# Substitutions in an antibody Fv modelled against an archease domain-containing protein

## Starting design

The starting design was an antibody Fv that sat across helices, strands and loops of its target, an archease domain-containing protein from Acidobacteriota. Nothing was measured in the laboratory: structures and outcomes alike were computed by a prediction model.

Target sequence: MDFEEIEHTADWAFRVRGRSLAKLLENAAHAMAALDGLGSAGKSSVMRETEVEGVDRETLLVNWLNEILYLEQTHREVYDRFHILEVSDTHLRAQFYGCTSGDRVTHIKAATFHNLQIEQTPEGFEATVVLDV

Starting design: VH: QVQLVQSGAEVKKPGASVKVSCKASGYTFTNYAINWMRQAPGQGLEWMGWIDPVNGQTKYADKFQGRVTFTLDTSISTAYMELSRLRSDDTAVYYCARERDGDSGFLYWGQGTLVTVSS VL: DVVMTQSPLSLPVTLGQPASISCRSSQSLVYLGFDNLLHWYLQKPGQSPQLLIYKASNRLSGVPDRFSGSGSGTDFTLKISRVEAEDVGVYYCMQDLQGPDTFGQGTKLEIK

The two are predicted to dock like this:
């Protein structure tokens, strides 16, 4: 239910689904963390809260993923649990949890808008996200 | 604290309908789908489907398609499951549940609602 | 539909002894080589199910460390290293990779 990695030449990509917009956003963050492979094996020692804006659902998703990457780099942390507190098509507030990263460094530079569309299907929301690595 | 509180037990005759409520609290109701399960006496758990509280999108397990309807009232953070044309083998405890934050698996469950169908 | 098969269906155990429950799926539950979308629940007598282990091996916060989950693909195991009286109930595995969501038949754990 979380995501599916798609072969891509110079970049990584994943497909993510959710039975609500909040779950799609949570699952996308989880998928990105899983692909990065830096995740936490233990109990979280760090919690952060942030707000993210976007002009539409697609922009919100990309800005959300890039905010996570920015905070990981800035604070030298890795996050692996994500909790959307509030969401609309253009705004979210979230808490997320992780630990210090030490000397580990993400390979992911950014989430991109490449062919991004959040679709409603009979199984809920889904999207394919391309990461620049 | 996330809670799901269900309506009380019901006794119905074959052919009737039942409507079970599930009131959510402790989280933003519109963020997460409500899933419905049932459990016949002495039997295992059976998934019935889900409803998205934002747009009302539903998914019903094939077995219940045409007899079950999920609805909601977002103003009071409440989901409803209505099962029609009841049969004696619909006697079960009905549960609502919500997925875990940030991952899968049903972390939050209602207390269950016993529906007894007998003539 | 993905069929989930548990064994044993009845598991009498002496207090303080280990217990092991098997869950087998009719198709792989692996998603992208990372996650096994297989979860374990305990339903104590008269209660709603409670999540113990998510994604095969992740113990939920507050669940005692005598519980562990393992396995990948189609074969999964829940282990209790030392059974206590509070562990009595019915254990279910569940998959949510492929709709519809499906549960195993349940394993009733009892103290003998």
């Amino acid at each position: 239910m979380d995501f599916e990695e798609i072969e891509h030449t110079a970049d990584w990509a994943f497909r993510v689904r959710g039975r609500s917009l909040a779950k799609l956003l949570e699952n996308a963050a989880h998928a990105m963390a899983a692909l990065d492979g830096l995740g936490s094996a233990g109990k979280s020692s760090v919690m952060r809260e942030t707000e993210v804006e976007g002009v539409d659902r697609e922009t919100l998703l990309v800005n959300w993923l890039n905010e996570i990457l920015y905070l990981e780099q800035t604070h030298r942390e890795v996050y692996d649990r994500f909790h959307i507190l509030e969401v609309s098509d253009t705004h979210l507030r979230a808490q997320f949890y992780g630990c210090t990263s030490g000397d580990r460094v993400t390979h992911i530079k950014a989430a991109t808008f490449h062919n991004l569309q959040i679709e409603q299907t009979p199984e809920g929301f889904e999207a394919t996200v391309v990461l620049d690595v | 604290q996330v809670q799901l509180v269900q309506s009380g037990a019901e006794v119905k005759k074959p052919g009737a309908s039942v409507k079970v409520s599930c009131k959510a609290s402790g989280y933003t109701f519109t963020n997460y789908a409500i899933n419905w399960m049932r459990q016949a006496p002495g039997q295992g758990l059976e998934w019935m489907g889900w409803i998205d509280p934002v747009n009302g999108q539903t998914k019903y397990a094939d077995k219940f398609q045409g007899r079950v309807t999920f609805t909601l009232d977002t103003s009071i953070s409440t989901a409803y499951m209505e099962l029609s044309r009841l049969r004696s083998d619909d006697t079960a405890v009905y549960y609502c549940a919500r997925e875990r934050d940030g991952d899968s698996g049903f972390l939050y469950w209602g207390q269950g609602t016993l529906v007894t169908v007998s003539s | 539909d993905v069929v989930m098969t548990q064994s044993p269906l009845s598991l009498p155990v002496t207090l303080g002894q280990p217990a092991s429950i098997s869950c087998r799926s009719s198709q792989s539950l692996v998603y992208l080589g990372f996650d096994n979308l297989l979860h374990w629940y305990l339903q104590k007598p008269g209660q709603s199910p409670q999540l113990l282990i998510y994604k095969a091996s992740n113990r939920l916060s507050g669940v005692p460390d005598r519980f562990s989950g393992s396995g990948s693909g189609t074969d999964f195991t829940l282990k209790i290293s030392r059974v206590e009286a509070e562990d009595v109930g019915v254990y279910y595995c569940m998959q949510d990779l492929q709709g519809p969501d499906t549960f195993g038949q349940g394993t009733k754990l009892e103290i003998k």

Numbering is sequential along each chain rather than by an antibody scheme. Binder residues are prefixed VH or VL, and all others belong to the target.

VH supplied most of the interface. Its first hypervariable loop, CDR-H1, lay between the target helix carrying K23 and E26 and the strand carrying I84 and L85. CDR-H2 covered R19, S20 and the loop from T121 to G124, while CDR-H3 gathered around K23. From VL, CDR-L1 reached R15, A34 and L35, and VL D101 formed a salt bridge with R19. Each substitution was made in the best design so far and compared with it.

## Step 1: VH D103I

VH D103I, in CDR-H3, was computed to be unfavorable and was not kept. The aspartate had hydrogen-bonded to K23 through its backbone. The variant could not be placed reliably on the target, so its contacts were unknown. Isoleucine has the same backbone groups, which suggests that the side chain mattered, perhaps by shaping the loop or supplying negative charge near the lysine.

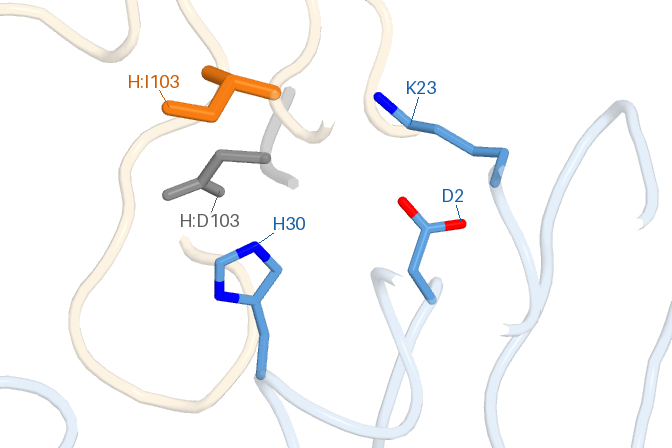
VH D103I with target D2, K23 and H30, showing the old side chain in gray, the new one in orange and target residues in blue. Here and below, any dashes link polar atoms that lie close in one sampled model; the text goes by what most predictions agree on, which may be fewer bonds.

## Step 2: VH K59V

VH K59V, in CDR-H2, gave a poorer predicted binder, leaving the starting design in place. The lysine had formed a salt bridge with E123, which a short, uncharged valine cannot do. That loss was a plausible cause, although the modelled pose was too uncertain to confirm it.

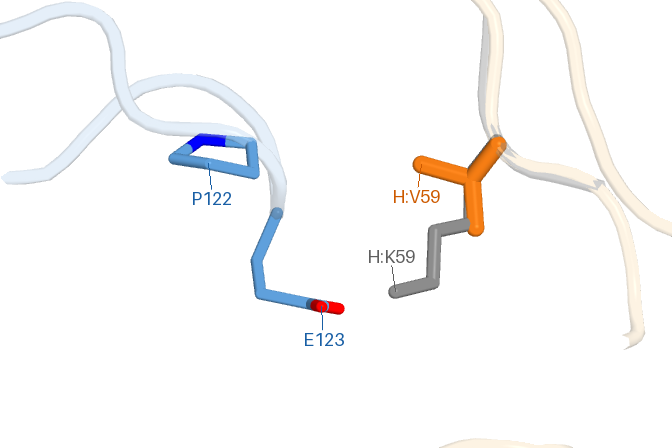
VH K59V, laid onto the earlier design's pose, with target P122 and E123.

## Step 3: VH N31T

VH N31T, in CDR-H1, was expected to enhance affinity greatly and was carried forward. The asparagine had rested against A22 and hydrogen-bonded to the backbone of I84 and L85. Threonine instead packed against I84, while the position's backbone hydrogen bond to S20 remained. Its compact, branched side chain may have fitted better beside the target strand, though the contacts alone did not account for so large an effect.

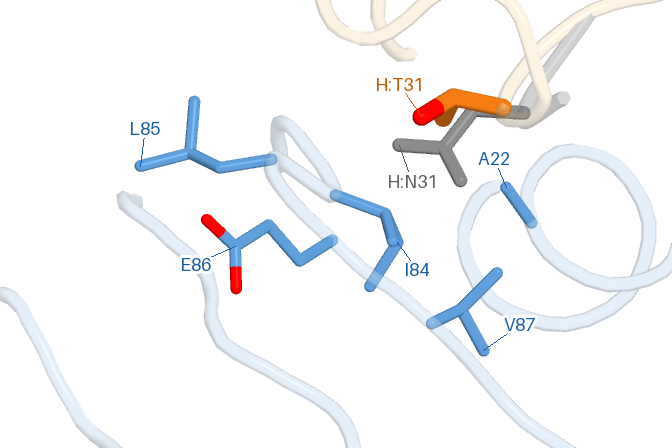
VH N31T with target A22, I84, L85, E86 and V87.

## Step 4: VH W50Y

VH W50Y was computed to be roughly neutral and was not adopted. In CDR-H2, the tryptophan had lain against R19, E123 and G124. Tyrosine stayed against R19 and hydrogen-bonded to the backbone of P122 and G124. Nearby, VH W47 met R19, VH K59 met P122, and VH N55 replaced VH Q57 as the hydrogen-bond partner of Q120. The new contacts may have offset the smaller aromatic surface.

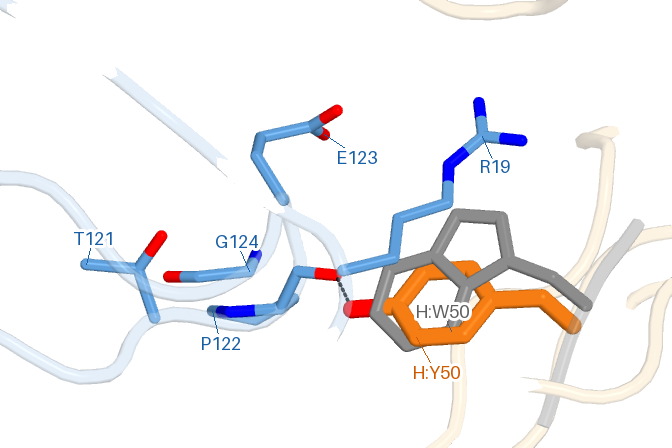
VH W50Y with target R19 and T121 through G124.

## Step 5: VL Y31R

With VL Y31R, in CDR-L1, the Fv became a poorer predicted binder, so tyrosine was retained. It had hydrogen-bonded to the backbone of R15, whereas arginine only grazed D2 and N27. The backbone of VL L97 also lost its hydrogen bond to R17, although VH D101 gained one to H83. The flexible arginine apparently could not present a polar group to the target strand as the rigid ring had.

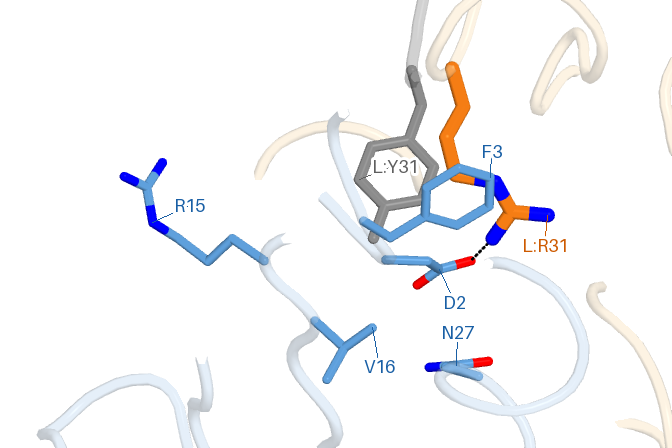
VL Y31R with target D2, F3, R15, V16 and N27.

## Step 6: VH Q57R

VH Q57R left predicted affinity about the same, and the best design so far kept its glutamine. That CDR-H2 residue hydrogen-bonded to Q120 and to the backbone of T121. Arginine preserved these bonds and added packing against Q120, suggesting that another long hydrogen-bond donor could serve here despite its charge.

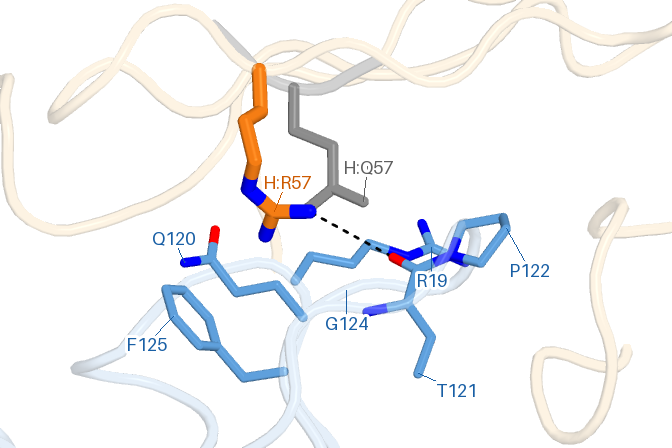
VH Q57R with target R19, Q120, T121, P122, G124 and F125.

## Step 7: VH Q57I

At the same position, VH Q57I was computed to be strongly unfavorable and was discarded. Isoleucine touched Q120 but made none of the glutamine's hydrogen bonds. The effect spread: VH K59 lost its salt bridge with E123, VH W50 parted from that residue, and VH E99 parted from K23, while the backbone of VL G99 gained a hydrogen bond to E123. Taken with the arginine variant, this suggested that hydrogen bonding here helped align CDR-H2 with the target loop.

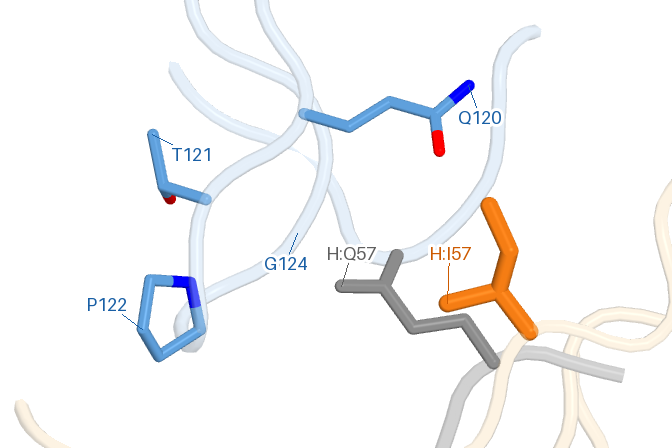
VH Q57I with target Q120, T121, P122 and G124.

## Step 8: VH D52N

VH D52N, also in CDR-H2, was expected to reduce affinity and was not kept. The aspartate had sat against S20, whereas asparagine hydrogen-bonded to the backbone of R19. Meanwhile, VH A33 lost contact with R19, and hydrogen bonds disappeared between VH Q57 and Q120 and between VL L97 and R17. An amide can donate a hydrogen bond where a carboxylate cannot, but forming it may have displaced other contacts.

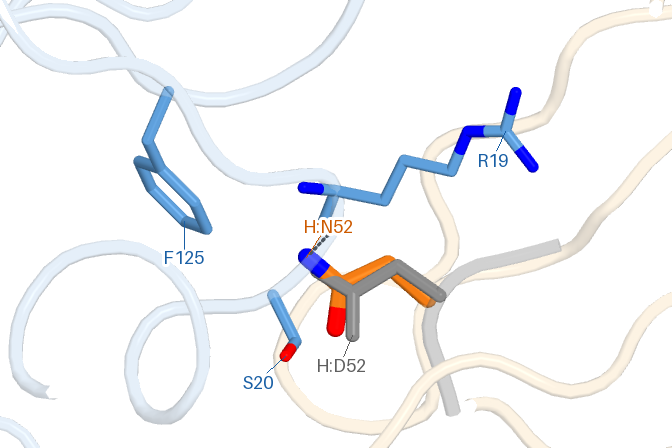
VH D52N with target R19, S20 and F125.

## Step 9: VL F34V

VL F34V produced a poorer predicted binder and was set aside. The CDR-L1 phenylalanine had covered the hydrophobic target residues A34 and L35, but valine scarcely reached A34. Because both side chains are nonpolar, the difference probably lay in reach and buried surface.

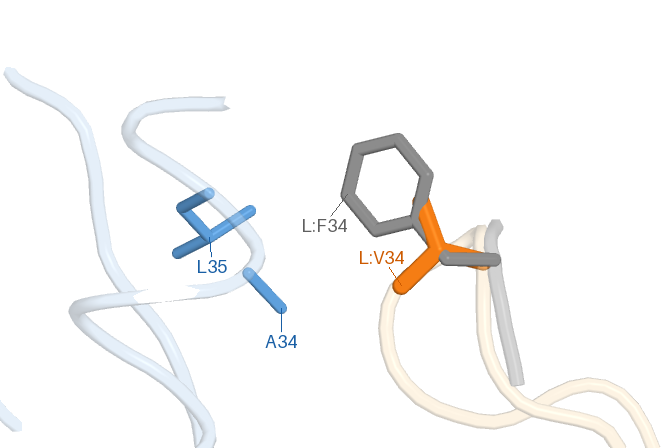
VL F34V with target A34 and L35.

## Step 10: VH Y32F

VH Y32F, in CDR-H1, was expected to reduce affinity sharply, and tyrosine stayed. It had packed against K23 and E26 while hydrogen-bonding to E26 and the backbone of I84. Phenylalanine kept only the packing with E26, and elsewhere the hydrogen bond to Q120 passed from VH Q57 to VH N55. The side chains differ only by a hydroxyl, so that group's bridge between the target's helix and strand was probably central to the interface.

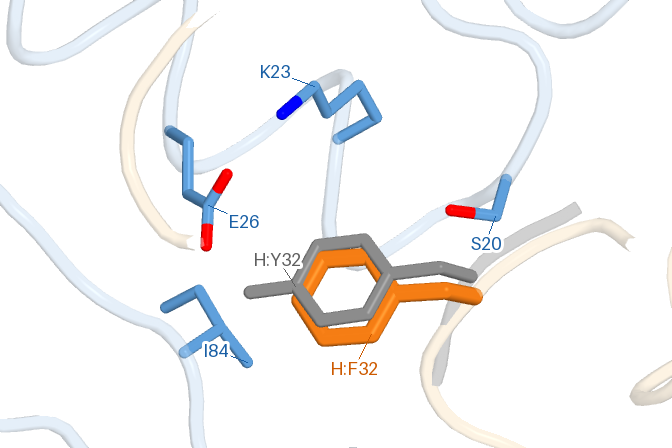
VH Y32F with target S20, K23, E26 and I84.

## Step 11: VH E99Q

VH E99Q, in CDR-H3, gave a much poorer predicted binder and was dropped. The glutamate had lain against K23, and no dependable pose emerged for the variant. Glutamine is similar in size but neutral, so attraction to the lysine may have been important, even though the original contact was not modelled as a salt bridge.

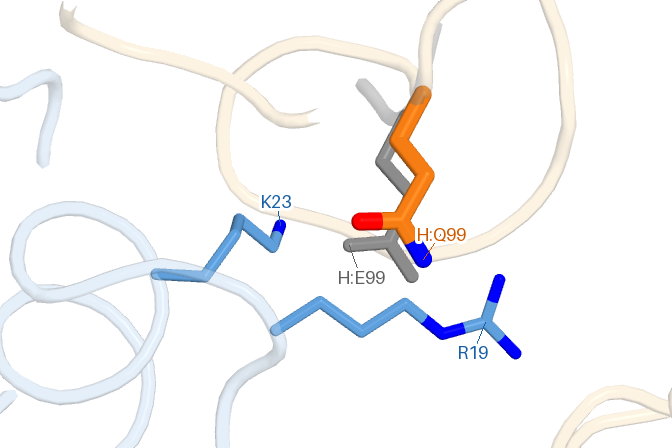
VH E99Q with target R19 and K23.

## Step 12: VL Y31D

VL Y31D was computed to be highly unfavorable and was not carried forward. In place of the tyrosine's hydrogen bond to the R15 backbone, aspartate put a negative charge close to the acidic D2. VH A33 also lost contact with R19, as did VL L32 with A31. Both replacements tried here gave up the bond to R15, and added charge repulsion could explain why aspartate cost more than arginine.

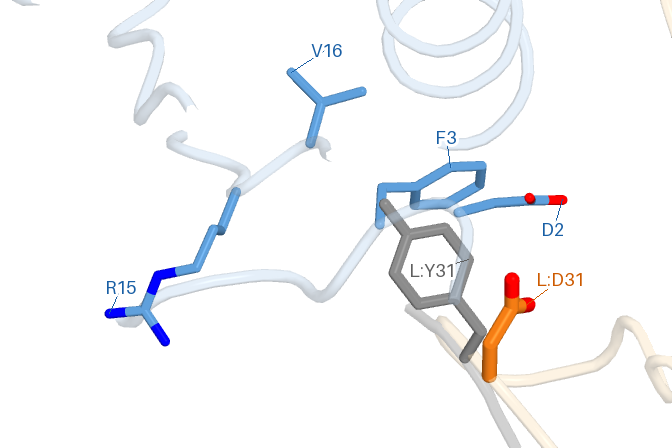
VL Y31D with target D2, F3, R15 and V16.

## Step 13: VH V54L

VH V54L, in CDR-H2, yielded a far better predicted binder and was retained alongside VH N31T. Valine had made no consistent contact with the target, whereas the longer leucine reached L21. VH Y32 also gained contact with A22, although VH T28 lost its hydrogen bond to the L85 backbone and VH A33 left R19. The added hydrophobic packing probably outweighed those losses.

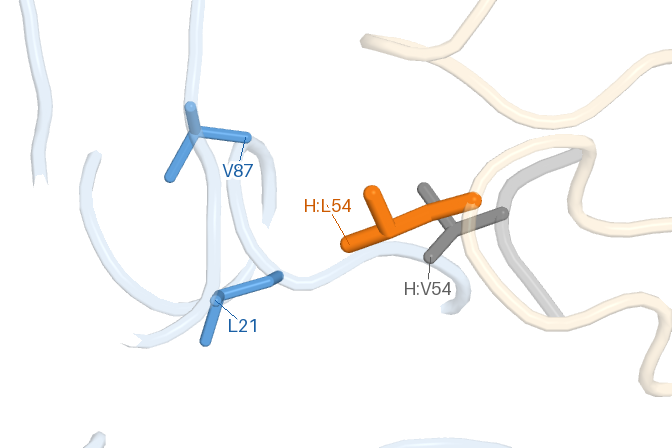
VH V54L with target L21 and V87.

## Step 14: VH D103L

VH D103L was expected to reduce affinity and was not adopted. Leucine kept the aspartate's backbone hydrogen bond to K23, and VH D101 gained a hydrogen bond to H83, so the contacts did not explain the result. As isoleucine had also been unfavorable, this CDR-H3 position may prefer a small or acidic side chain to a bulky nonpolar one.

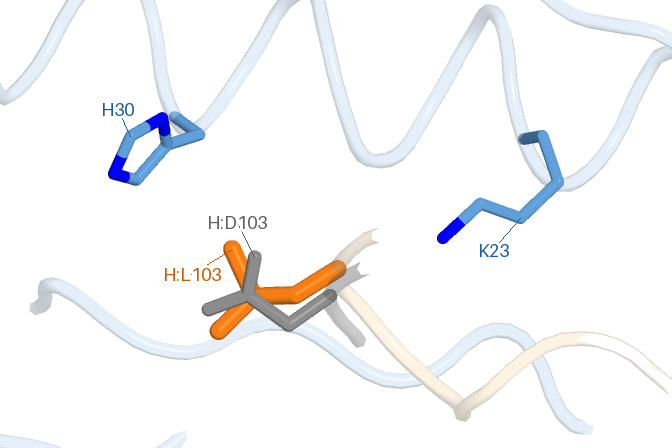
VH D103L with target K23 and H30.

## Final design: VH N31T + VH V54L

The best design overall carried VH N31T + VH V54L. It was a far better predicted binder than the starting design, and its interface was modelled with confidence.

Final design: VH: QVQLVQSGAEVKKPGASVKVSCKASGYTFTTYAINWMRQAPGQGLEWMGWIDPLNGQTKYADKFQGRVTFTLDTSISTAYMELSRLRSDDTAVYYCARERDGDSGFLYWGQGTLVTVSS VL: DVVMTQSPLSLPVTLGQPASISCRSSQSLVYLGFDNLLHWYLQKPGQSPQLLIYKASNRLSGVPDRFSGSGSGTDFTLKISRVEAEDVGVYYCMQDLQGPDTFGQGTKLEIK

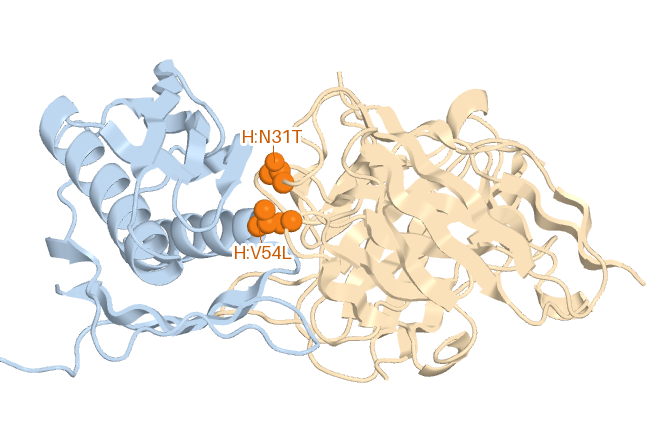
The whole final complex, with the target in pale blue, the binder in pale orange and side chains that differ from the start as orange spheres.

## What the predictions favored against this target

Around target L21 and I84, the predictions favored close side-chain packing, with threonine at VH 31 and a leucine long enough to reach the target from VH 54. Across the helix bearing K23 and E26, they favored tyrosine at VH 32, complete with its hydroxyl, and acidic residues at VH 99 and VH 103.

The loops around R19 and E123 were best matched by aspartate at VH 52, lysine at VH 59 and a long hydrogen-bond donor, glutamine or arginine, at VH 57. Tryptophan and tyrosine served about equally at VH 50. In CDR-L1, the predictions favored tyrosine at VL 31 for the R15 backbone and a large hydrophobic side chain at VL 34 for the patch at A34.

The changes to avoid, according to the predictions, were neutralizing the acids at VH 52, VH 99 and VH 103, putting aliphatic residues at VH 57 or VH 59, removing the VH Y32 hydroxyl, shrinking VL F34, and placing a charge at VL 31, above all a negative one beside target D2.